# Supplementary Note: Side-Chain Changes in a Nanobody Against a HicB-Family Antitoxin

## Starting design and pose

The target was the antitoxin component of a toxin-antitoxin system, a protein of the HicB family; the sequence used may be one domain of it. The binder was a nanobody of 112 residues. All structures and all changes in binding described here were computed, and none was measured.

Target sequence: MQRIFYPCEISQDEEGYQVQFTDFPEGFTDGDSLEEAITNARDLLGALLFSYLKHGKDLPSATVPEDSSKNVYFIEAWPDLIRDKVSNQAVKKTLTIPKWLNDIAEERNVNFSAVLQRGIKEYCGL

Starting nanobody sequence: EVQLVESGGGLVQAGGSLRLSCVASGIIFSNNPMAWYRQPPGNERDWVATIGRRHTDYADSVKGRFTVSRDNAKNTLYLQMNSLEPEDTATYYCWDFGDSIWGQGTLVTVSS

A model of the two together, with the target as the first chain:
Amino acid sequence: MQRIFYPCEISQDEEGYQVQFTDFPEGFTDGDSLEEAITNARDLLGALLFSYLKHGKDLPSATVPEDSSKNVYFIEAWPDLIRDKVSNQAVKKTLTIPKWLNDIAEERNVNFSAVLQRGIKEYCGL
Amino acid sequence: EVQLVESGGGLVQAGGSLRLSCVASGIIFSNNPMAWYRQPPGNERDWVATIGRRHTDYADSVKGRFTVSRDNAKNTLYLQMNSLEPEDTATYYCWDFGDSIWGQGTLVTVSS
């Protein structure tokens, strides 16, 4: 599992801290403090990668600044974990249920996969 | 979960103005950045504007003409579109980065 770091500039003004990712034109966020701005940058990077991968876009290469800029921060991401979340790849599960329940479900033309997915989402608070 | 509902789209003549709204339900708008995107007919979805807690940023094609704002008390994101051009014709979507969800979109048609 490979991690990647994307650079962002975090600059202060009278309104707080602005964050701009070098490699994502839309990669903009802010915070009232440096700590909040970094936290928001982390969340934004995750959302950007999710959106890119969900829509089939190639991830931009991370720019490596040649200058030791004081305002450049590197934010960690794990693209493979995000690809797994985006893929929503179907996984086969072999399960058993009581016969009486199966017979009712078949009589009513229940989609077992759909009902199982709904149940898991509800249990996990999704 | 958060649900996003865009509204305010319609038919407008070039040079006109339109204000779009995006109402969130399920959570309160917080410090999460939100964005407007648009999808022109037959094209991919393009970024339009992003609003953070206190700052905004815009795609070059809309700078000076569009203004993004939000009302956290009403959980509503706005896009004020002025000096509309036919090239602005698209379905406009709002996006919540915190929950990584899209709205259903609202259609804007700009006629010449």
């Amino acid at each position: 599992m490979q991690r990647i770091f994307y650079p962002c500039e975090i600059s202060q003004d009278e309104e707080g801290y602005q964050v701009q990712f070098t490699d994502f034109p839309e990669g903009f966020t802010d915070g009232d403090s440096l700590e909040e701005a970094i936290t928001n940058a982390r969340d934004l990077l995750g959302a950007l990668l999710f959106s890119y991968l969900k829509h089939g876009k190639d991830l931009p290469s991370a720019t490596v600044p040649e200058d030791s800029s004081k305002n450049v921060y590197f934010i960690e991401a794990w693209p493979d974990l995000i690809r797994d979340k985006v893929s929503n790849q179907a996984v086969k599960k072999t399960l058993t249920i009581p016969k009486w329940l199966n017979d009712i479900a078949e009589e009513r033309n229940v989609n077992f996969s759909a009902v199982l997915q709904r149940g898991i989402k509800e249990y996990c608070g999704l | 979960e958060v649900q996003l509902v865009e509204s305010g789209g319609g038919l407008v003549q070039a040079g006109g103005s339109l204000r779009l709204s995006c109402v969130a339900s399920g959570i309160i708008f917080s410090n999460n950045p939100m964005a407007w995107y648009r999808q022109p007919p037959g094209n991919e979805r393009d970024w339009v504007a992003t609003i953070g807690r206190r700052h905004t940023d815009y795609a070059d094609s809309v700078k000076g003409r569009f203004t993004v704002s939000r009302d956290n008390a009403k959980n509503t994101l706005y896009l004020q579109m002025n000096s509309l051009e036919p090239e602005d014709t698209a379905t406009y979507y709002c996006w919540d980065f915190g929950d990584s969800i899209w709205g259903q979109g609202t259609l804007v048609t700009v006629s010449s």

Residues are numbered sequentially along each chain, not by an antibody scheme.

In the starting pose, the binder's CDR2 lay along an acidic part of the target. Binder R53 formed salt bridges with target D32 and E36, and binder R54 formed one with D32. Binder H55 hydrogen-bonded to target D13 and D30 and rested against E15, Q18 and F28. The backbones of all three also hydrogen-bonded to D30. Nearby, binder D57 lay against target F28, and framework residue W47 covered P25 and E26. From CDR3, binder F97 sat on a greasy helical patch of the target formed by L44, A47 and L48.

## Trial 1: D57→K

Once D57→K was made, the binder was predicted to grip the target far more tightly than the starting design did. D57, in CDR2, had only lain against target F28. K57 kept that contact and added a hydrogen bond to target Q20. The pose also shifted, bringing binder T50 into a hydrogen bond with the backbone of target E26, W95 against S51 and S100 against F50. Replacing a negative charge with a positive one probably suited this acid-rich site. The mutation was carried forward.

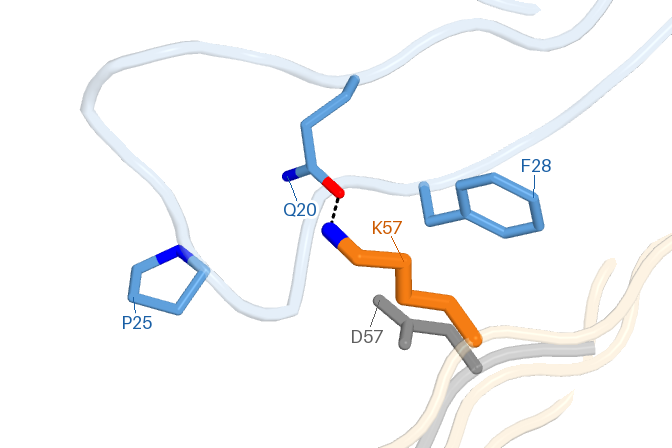
D57→K in close-up, with the old side chain in gray, the new one in orange and target residues Q20, P25 and F28 in blue. These views use one predicted model apiece and draw its polar contacts as dashes; the text follows the consensus of the predictions, so the two can differ.

## Trial 2: T50→S/G52→K

In the T50→S/G52→K variant, the binder's predicted hold on the target was much weaker. In the current lead, T50 in CDR2 hydrogen-bonded to the backbone of target E26 and lay against F28, while G52 made only slight contact with D30. The modelled pose of the variant was too uncertain for its contacts to be read, so the loss could not be explained or divided between the two mutations. The current lead was kept.

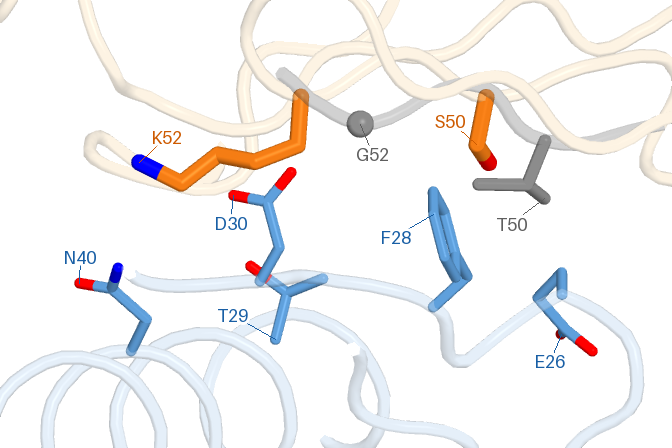
T50→S and G52→K, shown with target residues E26, F28, T29, D30 and N40.

## Trial 3: T50→R

Entry type: variant. Change: T50→R. Predicted verdict: strongly destabilizing for binding. This mutation stood alone, so the large loss belonged to position 50. T50 had contacted target F28 and the backbone of E26; no dependable position was predicted for R50. Arginine is much larger than threonine, and its bulk may not have fitted there. The current lead was unchanged.

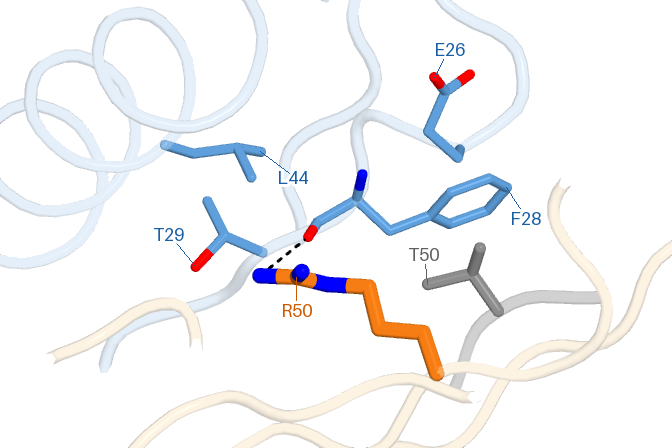
T50→R, shown with target residues E26, F28, T29 and L44.

## Trial 4: R54→G/K57→P

Once R54→G/K57→P was made, the binder was predicted to grip the target far more loosely than the current lead did. R54 had paired with target D32 and lain against E15, and K57 had hydrogen-bonded to Q20 beside F28. Neither glycine nor proline carries a charged side chain, so these polar links were probably lost. The variant's own pose was unreliable, however, and the two mutations were not separated. The current lead was kept.

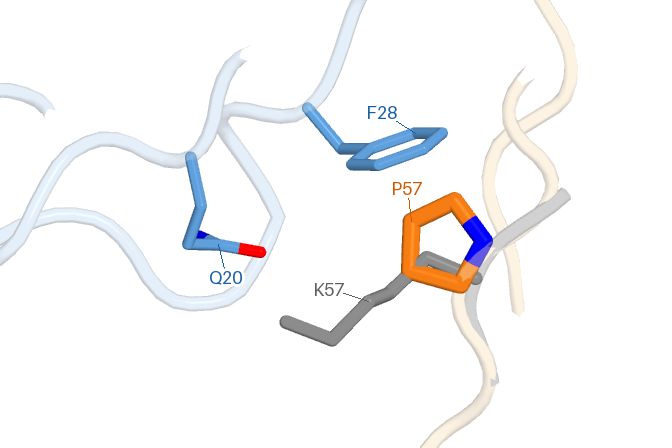
K57→P laid onto the earlier design's pose, with target residues Q20 and F28.

## Trial 5: P33→V/S100→D

In the P33→V/S100→D variant, the binder's predicted hold on the target was stronger. Position 33, in CDR1, made the same light contacts with target F28, T29 and L44 before and after. In CDR3, S100 had touched only F50, whereas D100 reached F50 and S51 and formed a salt bridge with the target's K54. That pairing of opposite charges may have helped, although the mutations were not tested apart. Both were carried forward into a new current lead.

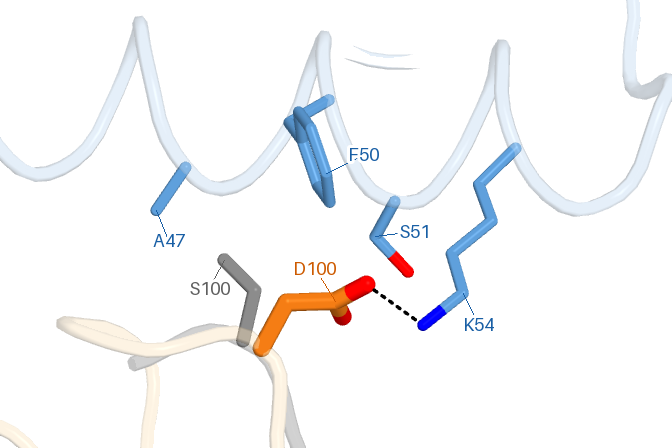
S100→D, shown with target residues A47, F50, S51 and K54.

## Trial 6: R53→A

Entry type: variant. Change: R53→A. Predicted verdict: neutral for binding. R53, in CDR2, had formed salt bridges with target D32 and E36 through its side chain and a hydrogen bond to D30 through its backbone. Alanine gave up the salt bridges but kept the backbone bond. The arginine side chain therefore appeared to contribute little on balance. The current lead, with R53, stayed in place.

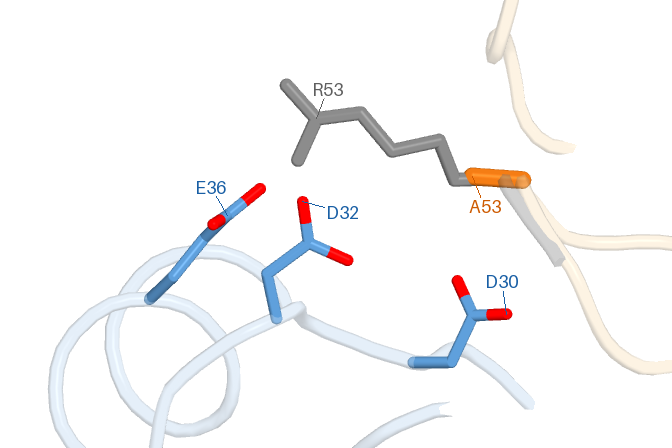
R53→A, shown with target residues D30, D32 and E36.

## Trial 7: G52→R

Once G52→R was made, the binder was predicted to grip the target far more loosely than the current lead did. G52 had made only slight contact with target D30. R52 gained a hydrogen bond to T29 and a salt bridge with D30, but the backbones of binder R53 and R54 lost their hydrogen bonds to D30. R54 also exchanged its salt bridge with D32 for one with E15, and H55 gained a hydrogen bond to E15. The bulky side chain had probably disturbed its neighbors. The mutation was dropped.

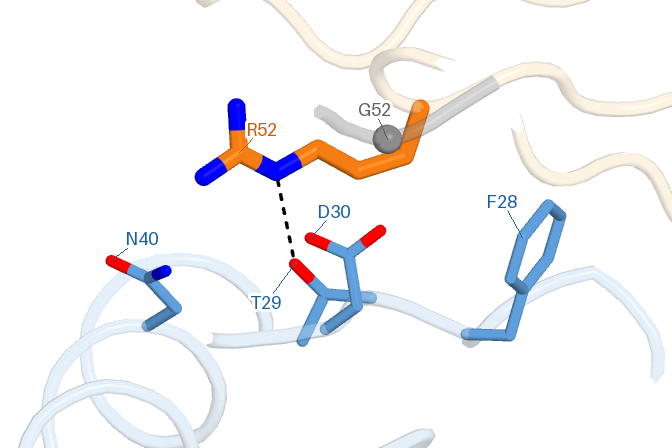
G52→R, shown with target residues F28, T29, D30 and N40.

## Trial 8: T50→S/R54→L

In the T50→S/R54→L variant, the binder's predicted hold on the target was weaker. S50 retained only faint contact with target E26 and F28, without threonine's hydrogen bond to the E26 backbone. L54 still lay against E15, and its backbone still bonded to D30, but leucine has no charge with which to pair with D32. Both losses may have counted; the trial did not separate them. The current lead was kept.

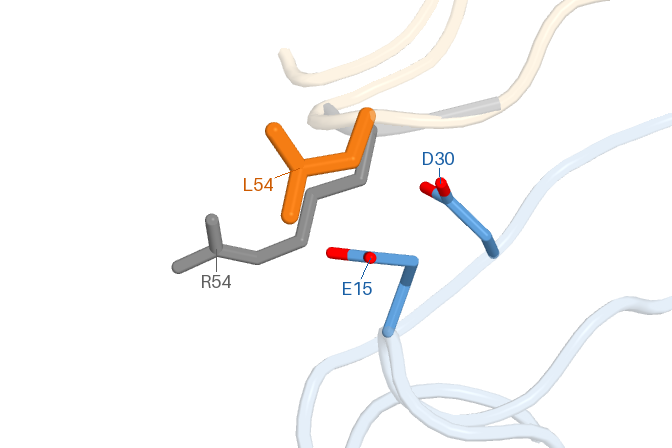
R54→L, with the earlier binder laid onto the variant's pose and target residues E15 and D30 drawn.

## Trial 9: T56→N

Entry type: variant. Change: T56→N. Predicted verdict: destabilizing for binding. T56, in CDR2, made slight contact with target F28, and N56 did the same. No other contact was seen to change, so the interface offered no explanation for the loss. The current lead was kept.

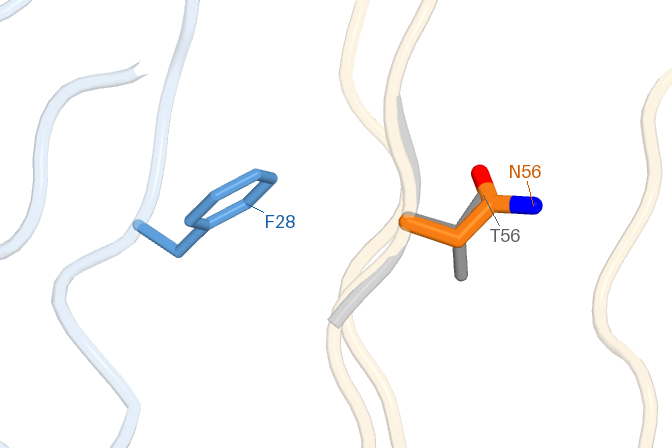
T56→N, shown with target residue F28.

## Trial 10: V33→Y/G52→K/W95→T

Once V33→Y/G52→K/W95→T was made, the binder was predicted to grip the target far more loosely than the current lead did. Y33 settled against target L44, and K52 gained a salt bridge with D30. In CDR3, T95 had no lasting contact with the target, whereas W95 had covered S51; binder F97 now touched S51 instead. Elsewhere, the T50 bond to the E26 backbone, the R53 backbone bond to D30 and the H55 contact with G16 all disappeared. The new charge pair evidently did not offset the combined losses. None of the three mutations was kept.

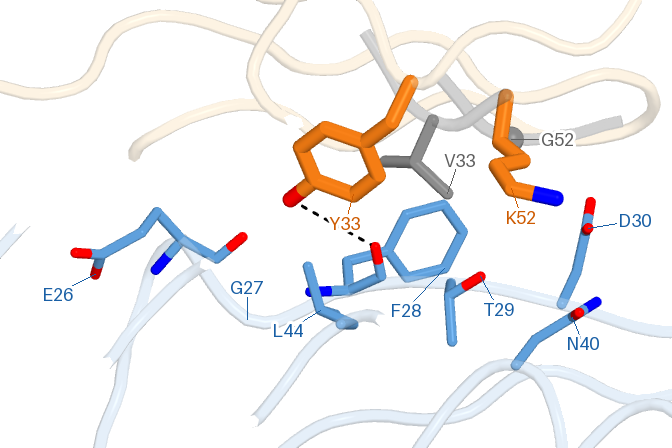
V33→Y and G52→K, shown with target residues E26, G27, F28, T29, D30, N40 and L44.

## Trial 11: T50→K/G52→Q/D100→I

In the T50→K/G52→Q/D100→I variant, the binder's predicted hold on the target was much weaker. The lead's T50 bond to the E26 backbone and its D100 salt bridge with the target's K54 were both at stake. Isoleucine cannot form that salt bridge, but the modelled pose was too uncertain to show what replaced any of these contacts. The loss belonged to the set as a whole, and the current lead was kept.

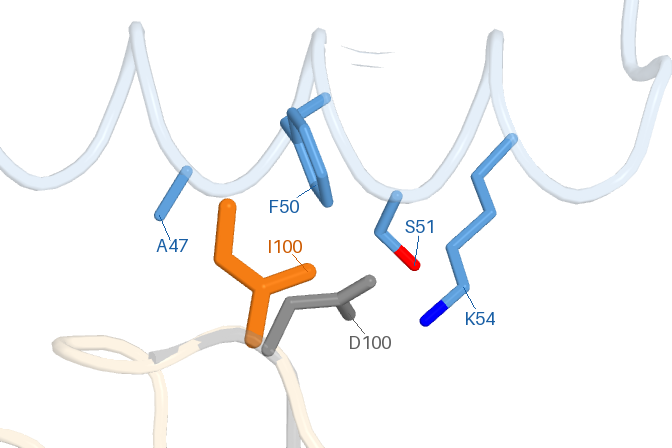
D100→I laid onto the earlier design's pose, with target residues A47, F50, S51 and K54.

## Trial 12: V33→I/R53→H/F97→T

Entry type: variant. Change: V33→I/R53→H/F97→T. Predicted verdict: destabilizing for binding. I33 made light contact with target T29, D30 and N40. H53 kept its backbone bond to D30 but not the salt bridges with D32 and E36. In CDR3, F97 had covered L44, A47 and L48, while T97 reached only L44, although binder W95 gained A47. The T50 bond to the E26 backbone and the D100 salt bridge with the target's K54 also vanished. Threonine's smaller side chain may have covered the greasy patch poorly, but the three mutations were not separated. The current lead was kept.

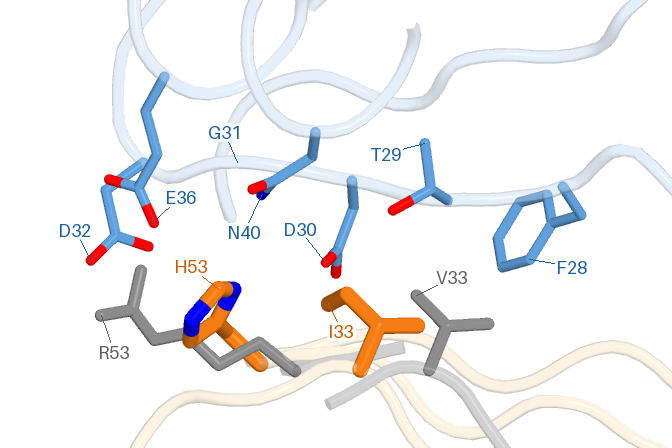
V33→I and R53→H, shown with target residues F28, T29, D30, G31, D32, E36 and N40.

## Trial 13: G52→M/R54→Y

Once G52→M/R54→Y was made, the binder was predicted to grip the target far more loosely than the current lead did. M52 spread over target F28, T29 and D30. Y54 kept its backbone bond to D30 and hydrogen-bonded to D32, but it lost the salt bridge there and the contact with E15. K57 gained a bond to Q18, while W47 left P25, T50 lost the E26 backbone and H55 left F28. The two larger side chains may have crowded the loop. Neither was carried forward.

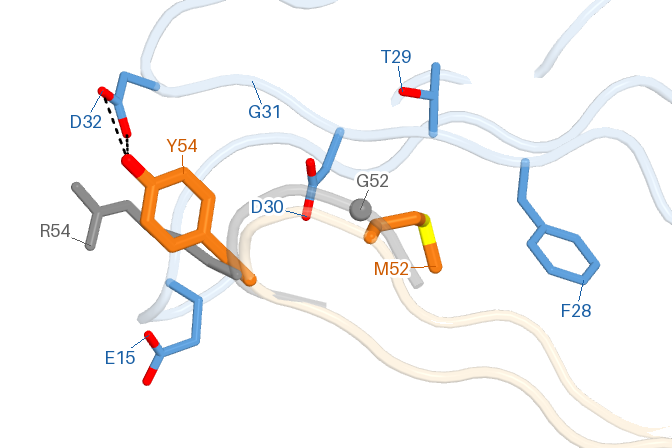
G52→M and R54→Y, shown with target residues E15, F28, T29, D30, G31 and D32.

## Trial 14: R53→K

In the R53→K variant, the binder's predicted hold on the target was essentially unchanged. K53 retained the backbone bond to target D30 and the salt bridges with D32 and E36, and it also lay against D32. Lysine carries the same positive charge as arginine, consistent with the small effect. The current lead was kept.

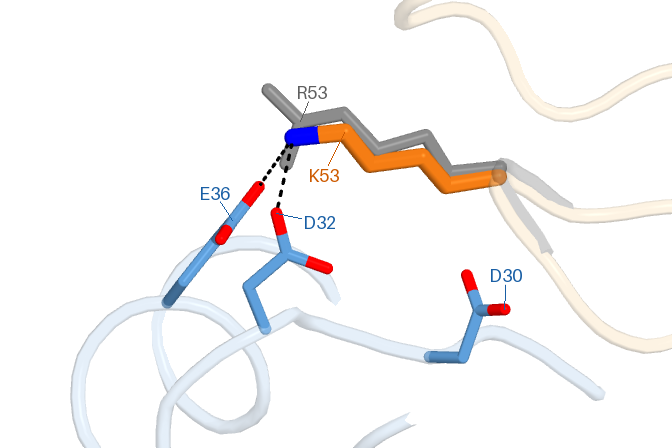
R53→K, shown with target residues D30, D32 and E36.

## Trial 15: G52→K/H55→Y

Entry type: variant. Change: G52→K/H55→Y. Predicted verdict: strongly destabilizing for binding. H55 had been among the most connected binder residues, with hydrogen bonds to target D13 and D30 and contacts with E15, G16, Q18 and F28. No trustworthy pose was predicted for the variant, so the fate of those contacts was unknown, as was each mutation's share of the loss. The current lead was kept.

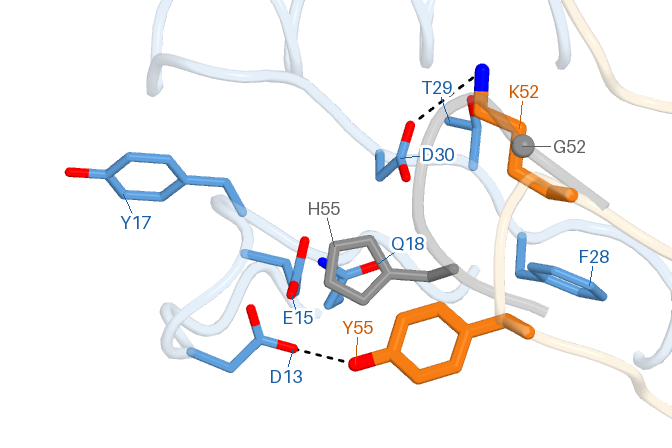
G52→K and H55→Y, shown with target residues D13, E15, Y17, Q18, F28, T29 and D30.

## Trial 16: G52→A/R54→K/F97→I

Once G52→A/R54→K/F97→I was made, the binder was predicted to grip the target far more tightly than the current lead did. A52 gained contact with target F28, T29 and D30. The binder's K54 reproduced every contact of R54, including the salt bridge with D32. I97 stayed on L44 and L48 but left A47, while V33 closed on L44 and Y37 on E26. Alanine may have been small enough to add contact without crowding, though the gain belonged to all three mutations together. They were carried forward as the new current lead.

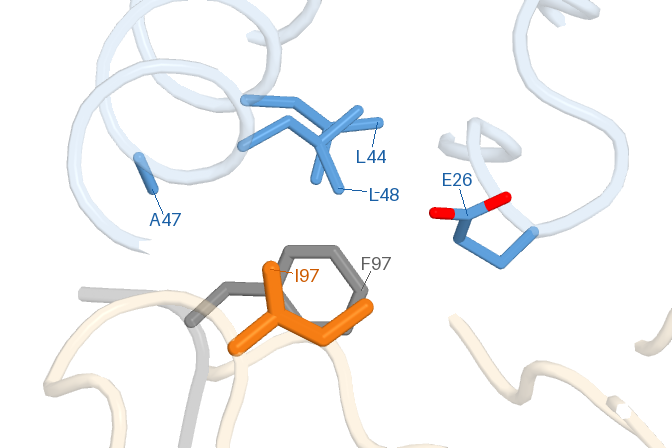
F97→I, shown with target residues E26, L44, A47 and L48.

## Trial 17: I28→T/R53→A

In the I28→T/R53→A variant, the binder's predicted hold on the target was essentially unchanged. Position 28, in CDR1, had no lasting contact with the target before or after. A53 lost the salt bridges with target D32 and E36 but kept its backbone bond to D30, and V33 moved off L44. Neither loss appeared to matter much. The current lead was kept.

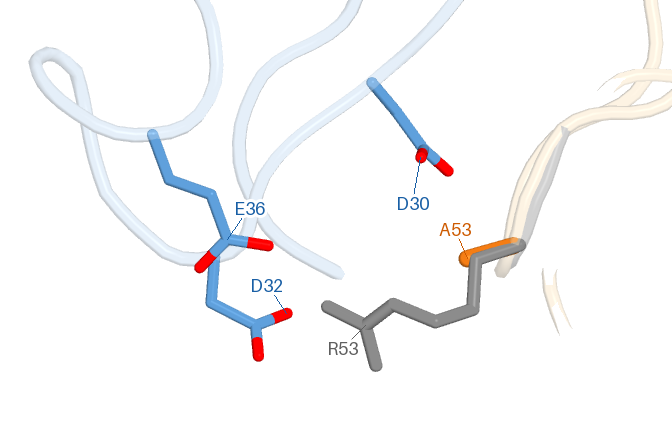
R53→A in the later lead, shown with target residues D30, D32 and E36.

## Trial 18: H55→W/I97→L

Entry type: variant. Change: H55→W/I97→L. Predicted verdict: destabilizing for binding. W55 still covered target D13, E15, Q18, F28 and D30, added G16 and kept its backbone bond to D30, but the side-chain hydrogen bonds to D13 and D30 were gone. L97 regained A47, and the binder's K54 bonded to the E15 backbone. Lost polar contact at position 55 may have outweighed these additions, although the mutations were not separated. The current lead was kept.

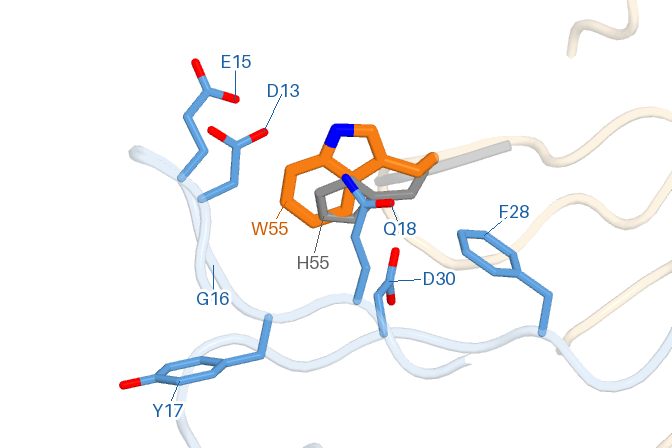
H55→W, shown with target residues D13, E15, G16, Y17, Q18, F28 and D30.

## Final design

The best design overall was the lead from trial 16, predicted to bind far more tightly than the starting design. It carried P33→V, G52→A, R54→K, D57→K, F97→I and S100→D.

Final nanobody sequence: EVQLVESGGGLVQAGGSLRLSCVASGIIFSNNVMAWYRQPPGNERDWVATIARKHTKYADSVKGRFTVSRDNAKNTLYLQMNSLEPEDTATYYCWDIGDDIWGQGTLVTVSS

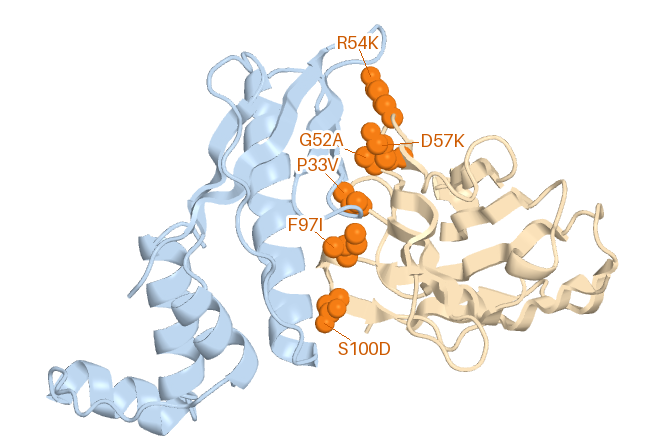
The whole final complex, with the target in pale blue, the binder in pale orange and the side chains that differ from the start as orange spheres.

## What this target wants from a binder

The predictions favor a CDR2 that meets the target's acidic edge with polar and positively charged side chains. Lysine at position 57 gave a large predicted gain on its own. At 54, a positive charge able to pair with target D32 seems preferable: lysine was part of a successful set, while glycine, leucine and tyrosine appeared only in weaker ones. Histidine at 55 is best retained, since tyrosine and tryptophan both came with losses, though never alone.

Size matters in the same loop. Threonine is favored at 50, where arginine alone was strongly unfavorable and serine and lysine appeared only in weaker variants. Position 52 calls for a very small residue: arginine alone caused a large loss, every set containing lysine, glutamine or methionine there was much weaker, and alanine belonged to a much stronger one. Added charge pairs did not rescue the bulky choices. Position 53 is more forgiving, because alanine and lysine were both neutral and the backbone bond to D30 persisted. Threonine is also favored at 56, for reasons the contacts do not show.

From CDR3, the predictions favor a greasy side chain at 97 over target L44 and L48, tryptophan at 95 near S51, and aspartate at 100 facing the target's K54. The evidence there, as for valine at 33, comes only from combined mutations and is correspondingly less certain.